The target is an oxidoreductase from a Verrucomicrobiales bacterium, possibly a single domain of the enzyme. Its site combines a largely hydrophobic helical surface with an exposed β-strand, and the binder is a 122-residue nanobody.

Target sequence: MNINATGAFNCMHYGLALMRPHKTGLVINISSTSGKRAAPLGGVAYNASKFAMAALGTSANEDERANGIRVTTIFPGEVDTPILDDRPVPPSAEHRAKILKAADIADITLAIAKLPPLAHVPELVIKPIGQSFI

Starting nanobody: QVQLVESGGGVVQAGGSLRLSCAASGSGFVPLVMAWYRQAPGNVRRLVAAINVINGRTNYEDSVRGRFTISRDNAENTVSLQMNSLKPEDTAIYYCNVFSLLIFEGQIVQSWGQGTQVTVSS

Structure prediction before any mutation:
């Protein structure tokens, strides 16, 4: 496993320790749609690290159920971020208008947080309406 | 790590106003949602108001809608709660809450302030 999976485990470990005394908390791991299915352009190593992040979320949920701490893994499709500007051919403004925004991730984060403690979302896929998932 | 510093609590007469403030500090994070929760004695902590700090969209518990206003200052990573027309039922510990994207970890984590007491006397 690469740095992304190891880093997520370490951050989750320390974050969970800070939350346990309060008996409440939400951690959201960000994978990608490649964590639910292999992405042709992502390659084997990238896809494997995204699958590992999902498995880490599942393991943490089992460990923390009694502590009232929830771990959700989100699998977003393409998100408009400044990193897109670093591509050799950056996406057009027309394309950027058709993909997720950081505000969409913020909105879904709040929606998950508003659920009563009994209701747990272990995994969630969110994608641009026009992006293929299957 | 995100640190939250709350201020503005206190004692006020019914019908009065208070303004709570919370500043988020640290490095390597991007705030996504800032919120205020409250907890009255013997009760669970409940959402009062939240703001999507990227697009400004707000959400309020029904009992405070029209009386409380959440606002943000993105340059200072600060969220405020203006509380007007306060009632004794608003007496609680108010907690600042932030959902932050940790840039290098690729995680959204929830962070809490220490809480500030608001007491509304009749």

Numbering runs sequentially along each chain, not by an antibody scheme. All structures and binding effects here are computed and await experimental confirmation.

Initially, the binder's CDR1 and CDR2 loops cover the target helix bearing Ala106, Asp107 and Leu110, while CDR3 pairs with the target backbone at Ile28 and Ile30. Each round changes the parent sequence, meaning the best binder so far.

Round 1 makes the change p.Gln110Phe in CDR3, where the glutamine only grazes target Gly25 and Leu26. Predicted binding worsens sharply, and no reliable pose emerges. A rigid ring may fit poorly beside the strand, although such slight original contacts explain little.

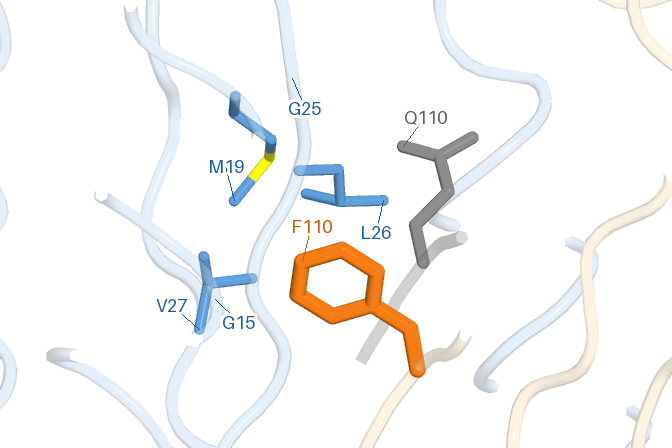
The change p.Gln110Phe near target Met19, Gly25 and Leu26, with the old side chain gray, the new one orange and target residues blue. The close-ups each come from a single predicted structure, whose polar contacts are dashed; some don't hold up in repeat predictions, and the text doesn't count them.

Round 2 replaces the same glutamine with tyrosine, p.Gln110Tyr. The modelled hold on the target is far looser than the parent's, again without a credible placement. Adding a hydroxyl offers no rescue, suggesting that aromatic bulk is the difficulty.

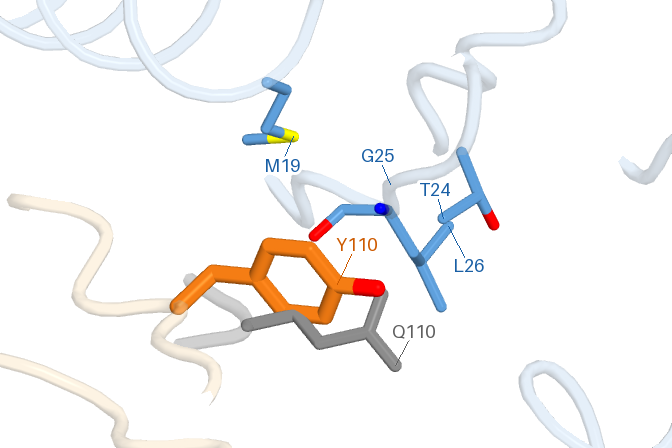
The change p.Gln110Tyr, overlaid on the parent pose, near target Thr24, Gly25 and Leu26.

Round 3 introduces p.Val33Lys in CDR1, where valine rests against target Ala106 and Leu110. Computed binding falls steeply, and the complex is left uncertain. Lysine probably brings a long, charged side chain into a nonpolar patch where shedding water is costly.

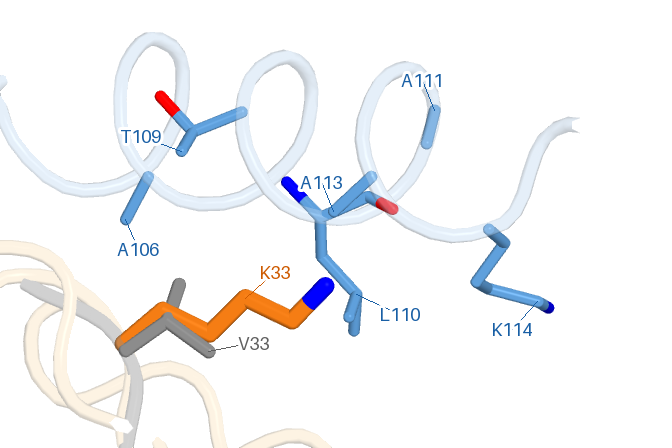
The change p.Val33Lys, overlaid on the parent pose, near target Ala106, Thr109 and Leu110.

Round 4 combines p.Leu32Pro, p.Asn55Asp, p.Gln107Glu and p.Ile108Val. The first two original residues touch target Ala106 and Ala103, respectively; Gln107 hydrogen-bonds to target Ala8 and Asn29, and Ile108 lies against target Ile28 and Ile30. Predicted engagement is greatly reduced, with no dependable pose. Proline's constrained backbone, two new negative charges or the shorter valine could each contribute.

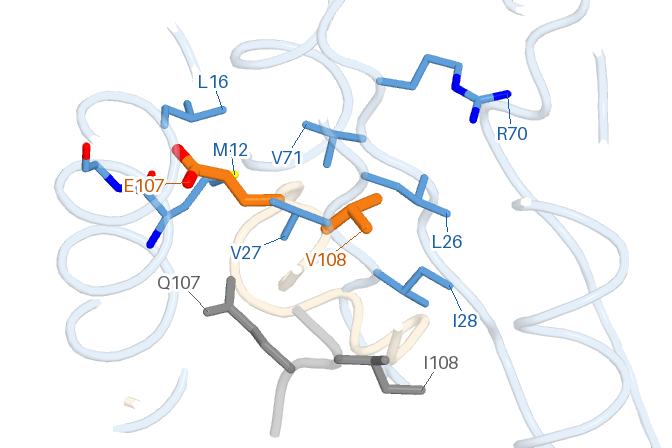
The changes p.Gln107Glu and p.Ile108Val, overlaid on the parent pose, near target Met12, Val27 and Ile28.

Round 5 applies p.Ile54Met, p.Arg57Ala, p.Asn59Lys and p.Glu105Arg. On the target, Ile54 covers Ala102 and Ala103, Arg57 forms a salt bridge with Asp107, Asn59 brushes Leu110 and Lys114, and Glu105 touches Cys11. The variant is expected to associate much less readily and cannot be placed with confidence. Removing the salt bridge is one plausible cause among several.

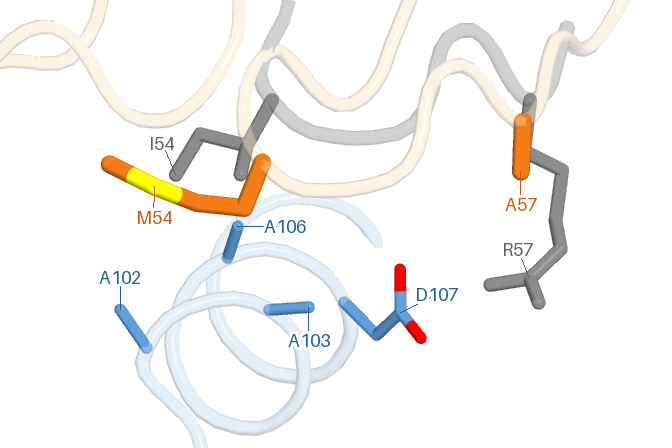
The changes p.Ile54Met and p.Arg57Ala near target Ala102, Ala103 and Asp107.

Round 6 brings together p.Leu32Ser, p.Asn52Arg, p.Glu105Asn and p.Gln107Asn. In the parent, Asn52 hydrogen-bonds to target Asp107 and the Ala103 backbone, while the others contact target Ala106, Cys11, and Ala8 and Asn29, respectively. Predicted affinity drops heavily, leaving no trustworthy pose. Arginine may be too long to reproduce asparagine's bonds, but its effect is not isolated.

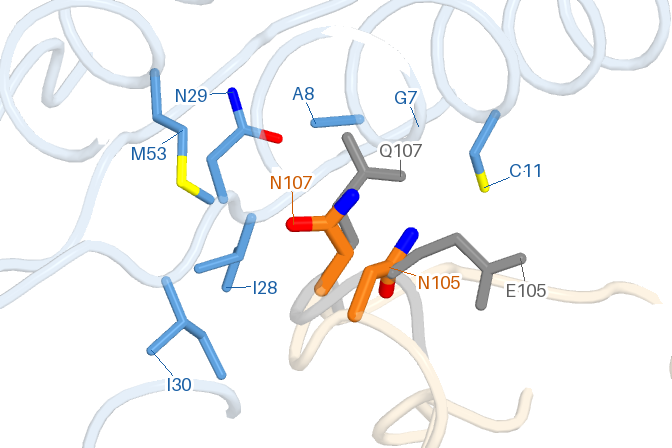
The changes p.Gln107Asn and p.Glu105Asn, overlaid on the parent pose, near target Ala8, Cys11 and Asn29.

Round 7 tests p.Ile108Phe. This CDR3 isoleucine shares a backbone hydrogen bond with target Ile28 and nestles against both Ile28 and Ile30. Modelled binding becomes much worse, and the binder finds no convincing position. Since both side chains are hydrophobic, shape is the likely issue.

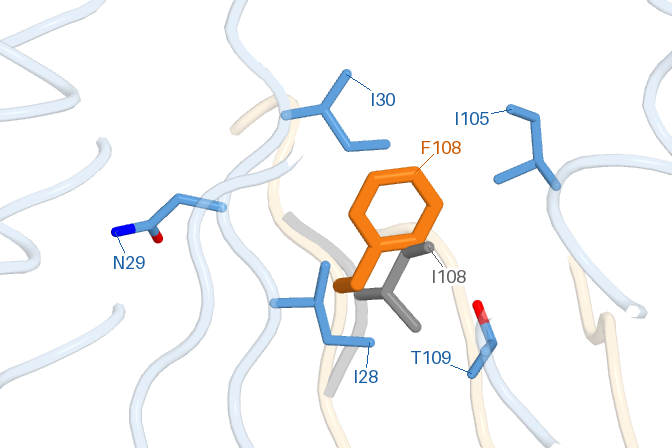
The change p.Ile108Phe, overlaid on the parent pose, near target Ile28, Ile30 and Ile105.

Round 8 combines p.Val33Phe, p.Asn55Arg, p.Phe99Val and p.Val109Ile. Val33 meets target Ala106 and Leu110, Asn55 meets target Ala103, and Phe99 spans target Leu26, Thr109 and Ala113; Val109 has no stable partner. The predicted grip is far looser, and the pose is unresolved. Crowding at binder position 33 or a cavity at 99 could be responsible.

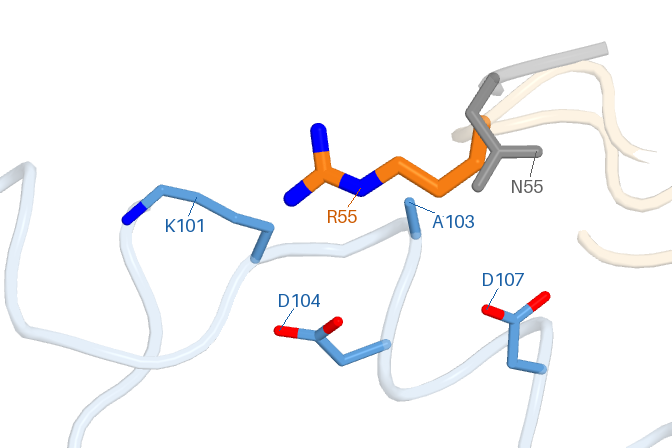
The change p.Asn55Arg, overlaid on the parent pose, near target Ala103, Asp104 and Asp107.

Round 9 makes p.Leu32Tyr, p.Ala50Gly, p.Asn59Asp and p.Gln110Asp. Leu32 and Ala50 rest on target Ala106 and Leu110, respectively, while Asn59 and Gln110 make only glancing contacts. Computed binding decreases, and the pose shifts. Tyr32 reaches target Ala102 and Asp59 forms a salt bridge with target Lys114, but Gly50 scarcely touches target Leu110 and Phe99 leaves target Leu26 and Ala113. The lost packing may outweigh the new charge pair.

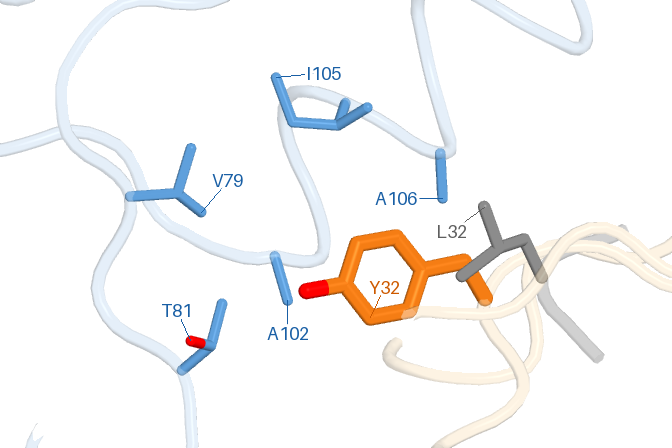
The change p.Leu32Tyr near target Ala102, Ile105 and Ala106.

Round 10 exchanges the isoleucine lying on target Ile28 and Ile30 for its isomer, p.Ile108Leu. Predicted engagement is reduced. In a shifted pose, leucine still touches Ile30 but loses both packing and backbone bonding to Ile28. Isoleucine's β-branched shape favors extended strands, which may explain why neither leucine nor phenylalanine substitutes well.

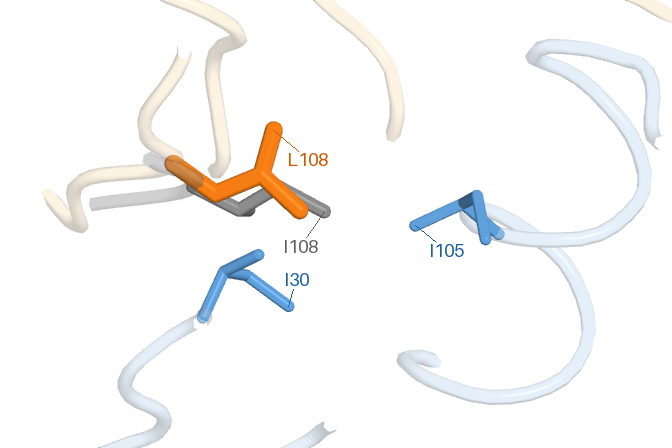
The change p.Ile108Leu, with the parent overlaid on the variant's pose, near target Ile30 and Ile105.

Round 11 tests p.Leu32Tyr alone, replacing the CDR1 leucine that touches target Ala106. The variant is predicted to associate more readily and becomes the parent sequence. Tyrosine covers target Ile105 as well as Ala106, probably because its broad ring spans more of the helix. Binder Trp112 also gains contacts with target His22 and Thr24, although Ile108 loses its packing against target Ile28. The setback in round 9 therefore probably arose from the accompanying changes.

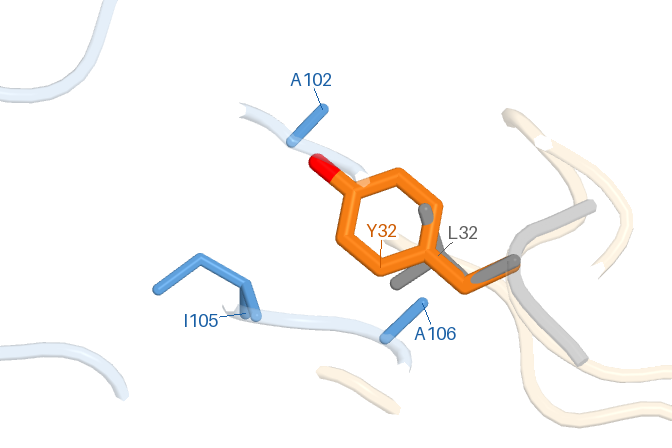
The change p.Leu32Tyr near target Ala102, Ile105 and Ala106.

Round 12 introduces p.Pro31Ile, p.Val53Ser, p.Leu102Gly and p.Gln107Val. Only Gln107 has a steady contact in the parent, a hydrogen bond to target Asn29. Predicted affinity increases, and all four changes are carried forward. Val107 settles against target Ala8, Cys11 and Met12, and binder Ile108 regains its packing on target Ile28. A nonpolar, strand-favoring residue plausibly suits this patch, but the other three changes, though still without steady contacts, may help by altering the loops.

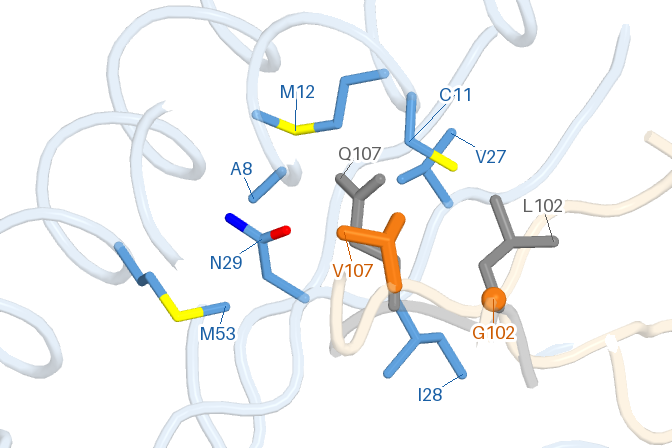
The changes p.Gln107Val and p.Leu102Gly near target Ala8, Cys11, Met12 and Asn29.

Round 13 applies p.Gln110Asp alone. The glutamine now lies against target Leu26 and hydrogen-bonds to its backbone. Modelled binding worsens, so the parent stands. Aspartate keeps the hydrogen bonds but packs against target Gly25 instead, and framework Arg45 of the binder loses target His22 and Thr24. Given the aromatic results too, this position seems to prefer a flexible, neutral side chain.

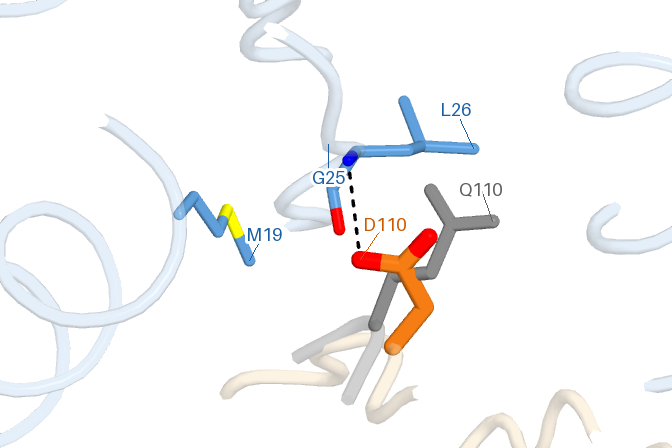
The change p.Gln110Asp near target Met19, Gly25 and Leu26.

Round 14 combines p.Asn52Gly, p.Asn59Arg, p.Phe99Arg and p.Ile108Pro. On the target, Asn52 bonds to Ala103 and Asp107, Asn59 now bonds to Lys114, Phe99 covers Leu26, Thr109 and Ala113, and Ile108 pairs with Ile28. The computed hold is much looser, with no reliable pose. Proline lacks the backbone NH used in strand pairing, and Arg99 puts charge on a mostly nonpolar surface, but neither can be singled out.

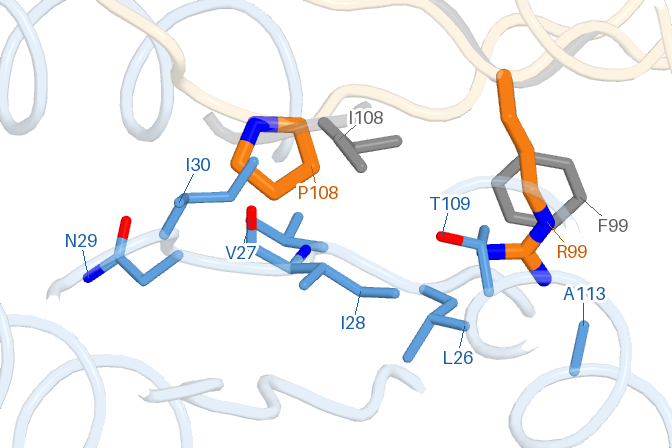
The changes p.Ile108Pro and p.Phe99Arg, overlaid on the parent pose, near target Leu26, Ile28 and Ala113.

Round 15 makes p.Asn52Ala, replacing the CDR2 amide that bonds to target Asp107 and the Ala103 backbone. Predicted binding decreases greatly. Alanine makes no lasting contact, and binder Val33, Asn55 and Val107 each lose a packing partner. The asparagine's two hydrogen bonds appear to position the wider interface, consistent with the poor showing of variants carrying arginine or glycine here.

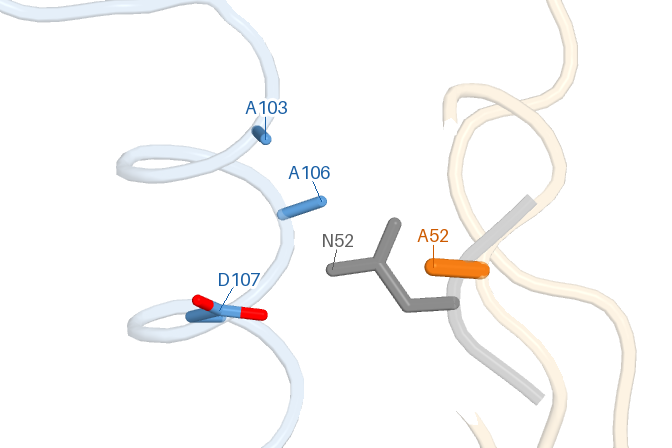
The change p.Asn52Ala near target Ala103, Ala106 and Asp107.

Round 16 applies p.Tyr32Val, p.Asn59Glu, p.Val107Ile and p.Val109Met. On the target, Tyr32 covers Ala102, Ile105 and Ala106, Asn59 bonds to Lys114, Val107 touches Ala8, Cys11 and Met12, and Val109 makes only fleeting contacts. Predicted engagement is comparable to the parent's, and the parent is retained. Val32 keeps only target Ala106, whereas Glu59 gains a salt bridge with target Lys114. Ile107 preserves valine's contacts, and Met109 reaches target Cys11, Gly15, Met19 and Val27. Gains and losses may cancel.

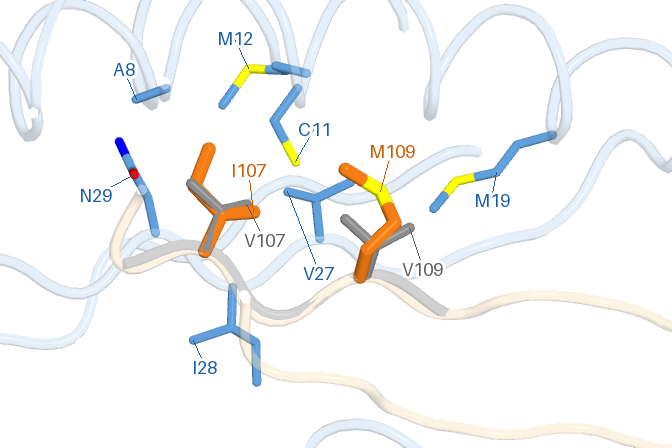
The changes p.Val107Ile and p.Val109Met near target Ala8, Cys11, Met12 and Met19.

The best design is thus the product of round 12, carrying p.Pro31Ile, p.Leu32Tyr, p.Val53Ser, p.Leu102Gly and p.Gln107Val. It is predicted to bind far better than the starting nanobody, with moderate confidence in the modelled interface.

Final nanobody: QVQLVESGGGVVQAGGSLRLSCAASGSGFVIYVMAWYRQAPGNVRRLVAAINSINGRTNYEDSVRGRFTISRDNAENTVSLQMNSLKPEDTAIYYCNVFSLGIFEGVIVQSWGQGTQVTVSS

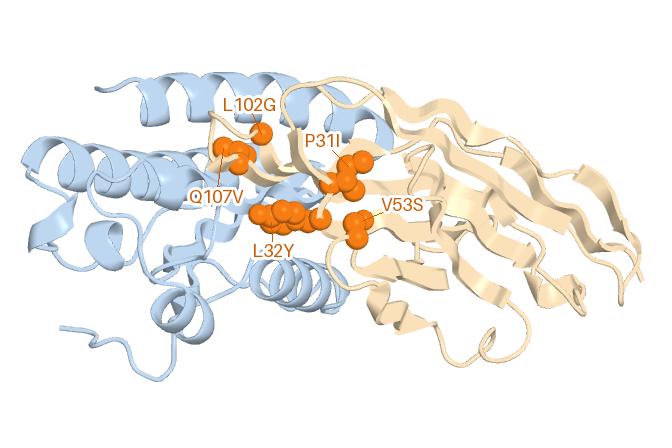
The whole final complex, with the target pale blue, the binder pale orange and side chains that differ from the start as orange spheres.

Against the target's Ala102 to Lys114 stretch, the predictions favor a broad aromatic residue at binder position 32, a compact hydrophobic one at 33 and a hydrogen-bonding asparagine at 52. Phe99 and the Arg57 salt bridge to target Asp107 appear worth keeping, although neither is changed alone. Along the target strand, they favor backbone pairing through binder positions 106, 108 and 110, with isoleucine at 108, glutamine at 110 and, less certainly, valine or isoleucine at 107.

The predictions argue against lysine at binder position 33, loss of the amide at 52, leucine or phenylalanine at 108, and aromatic residues or aspartate at 110. An acidic residue at 59 can pair with target Lys114, but shows no net predicted benefit in the combinations tried.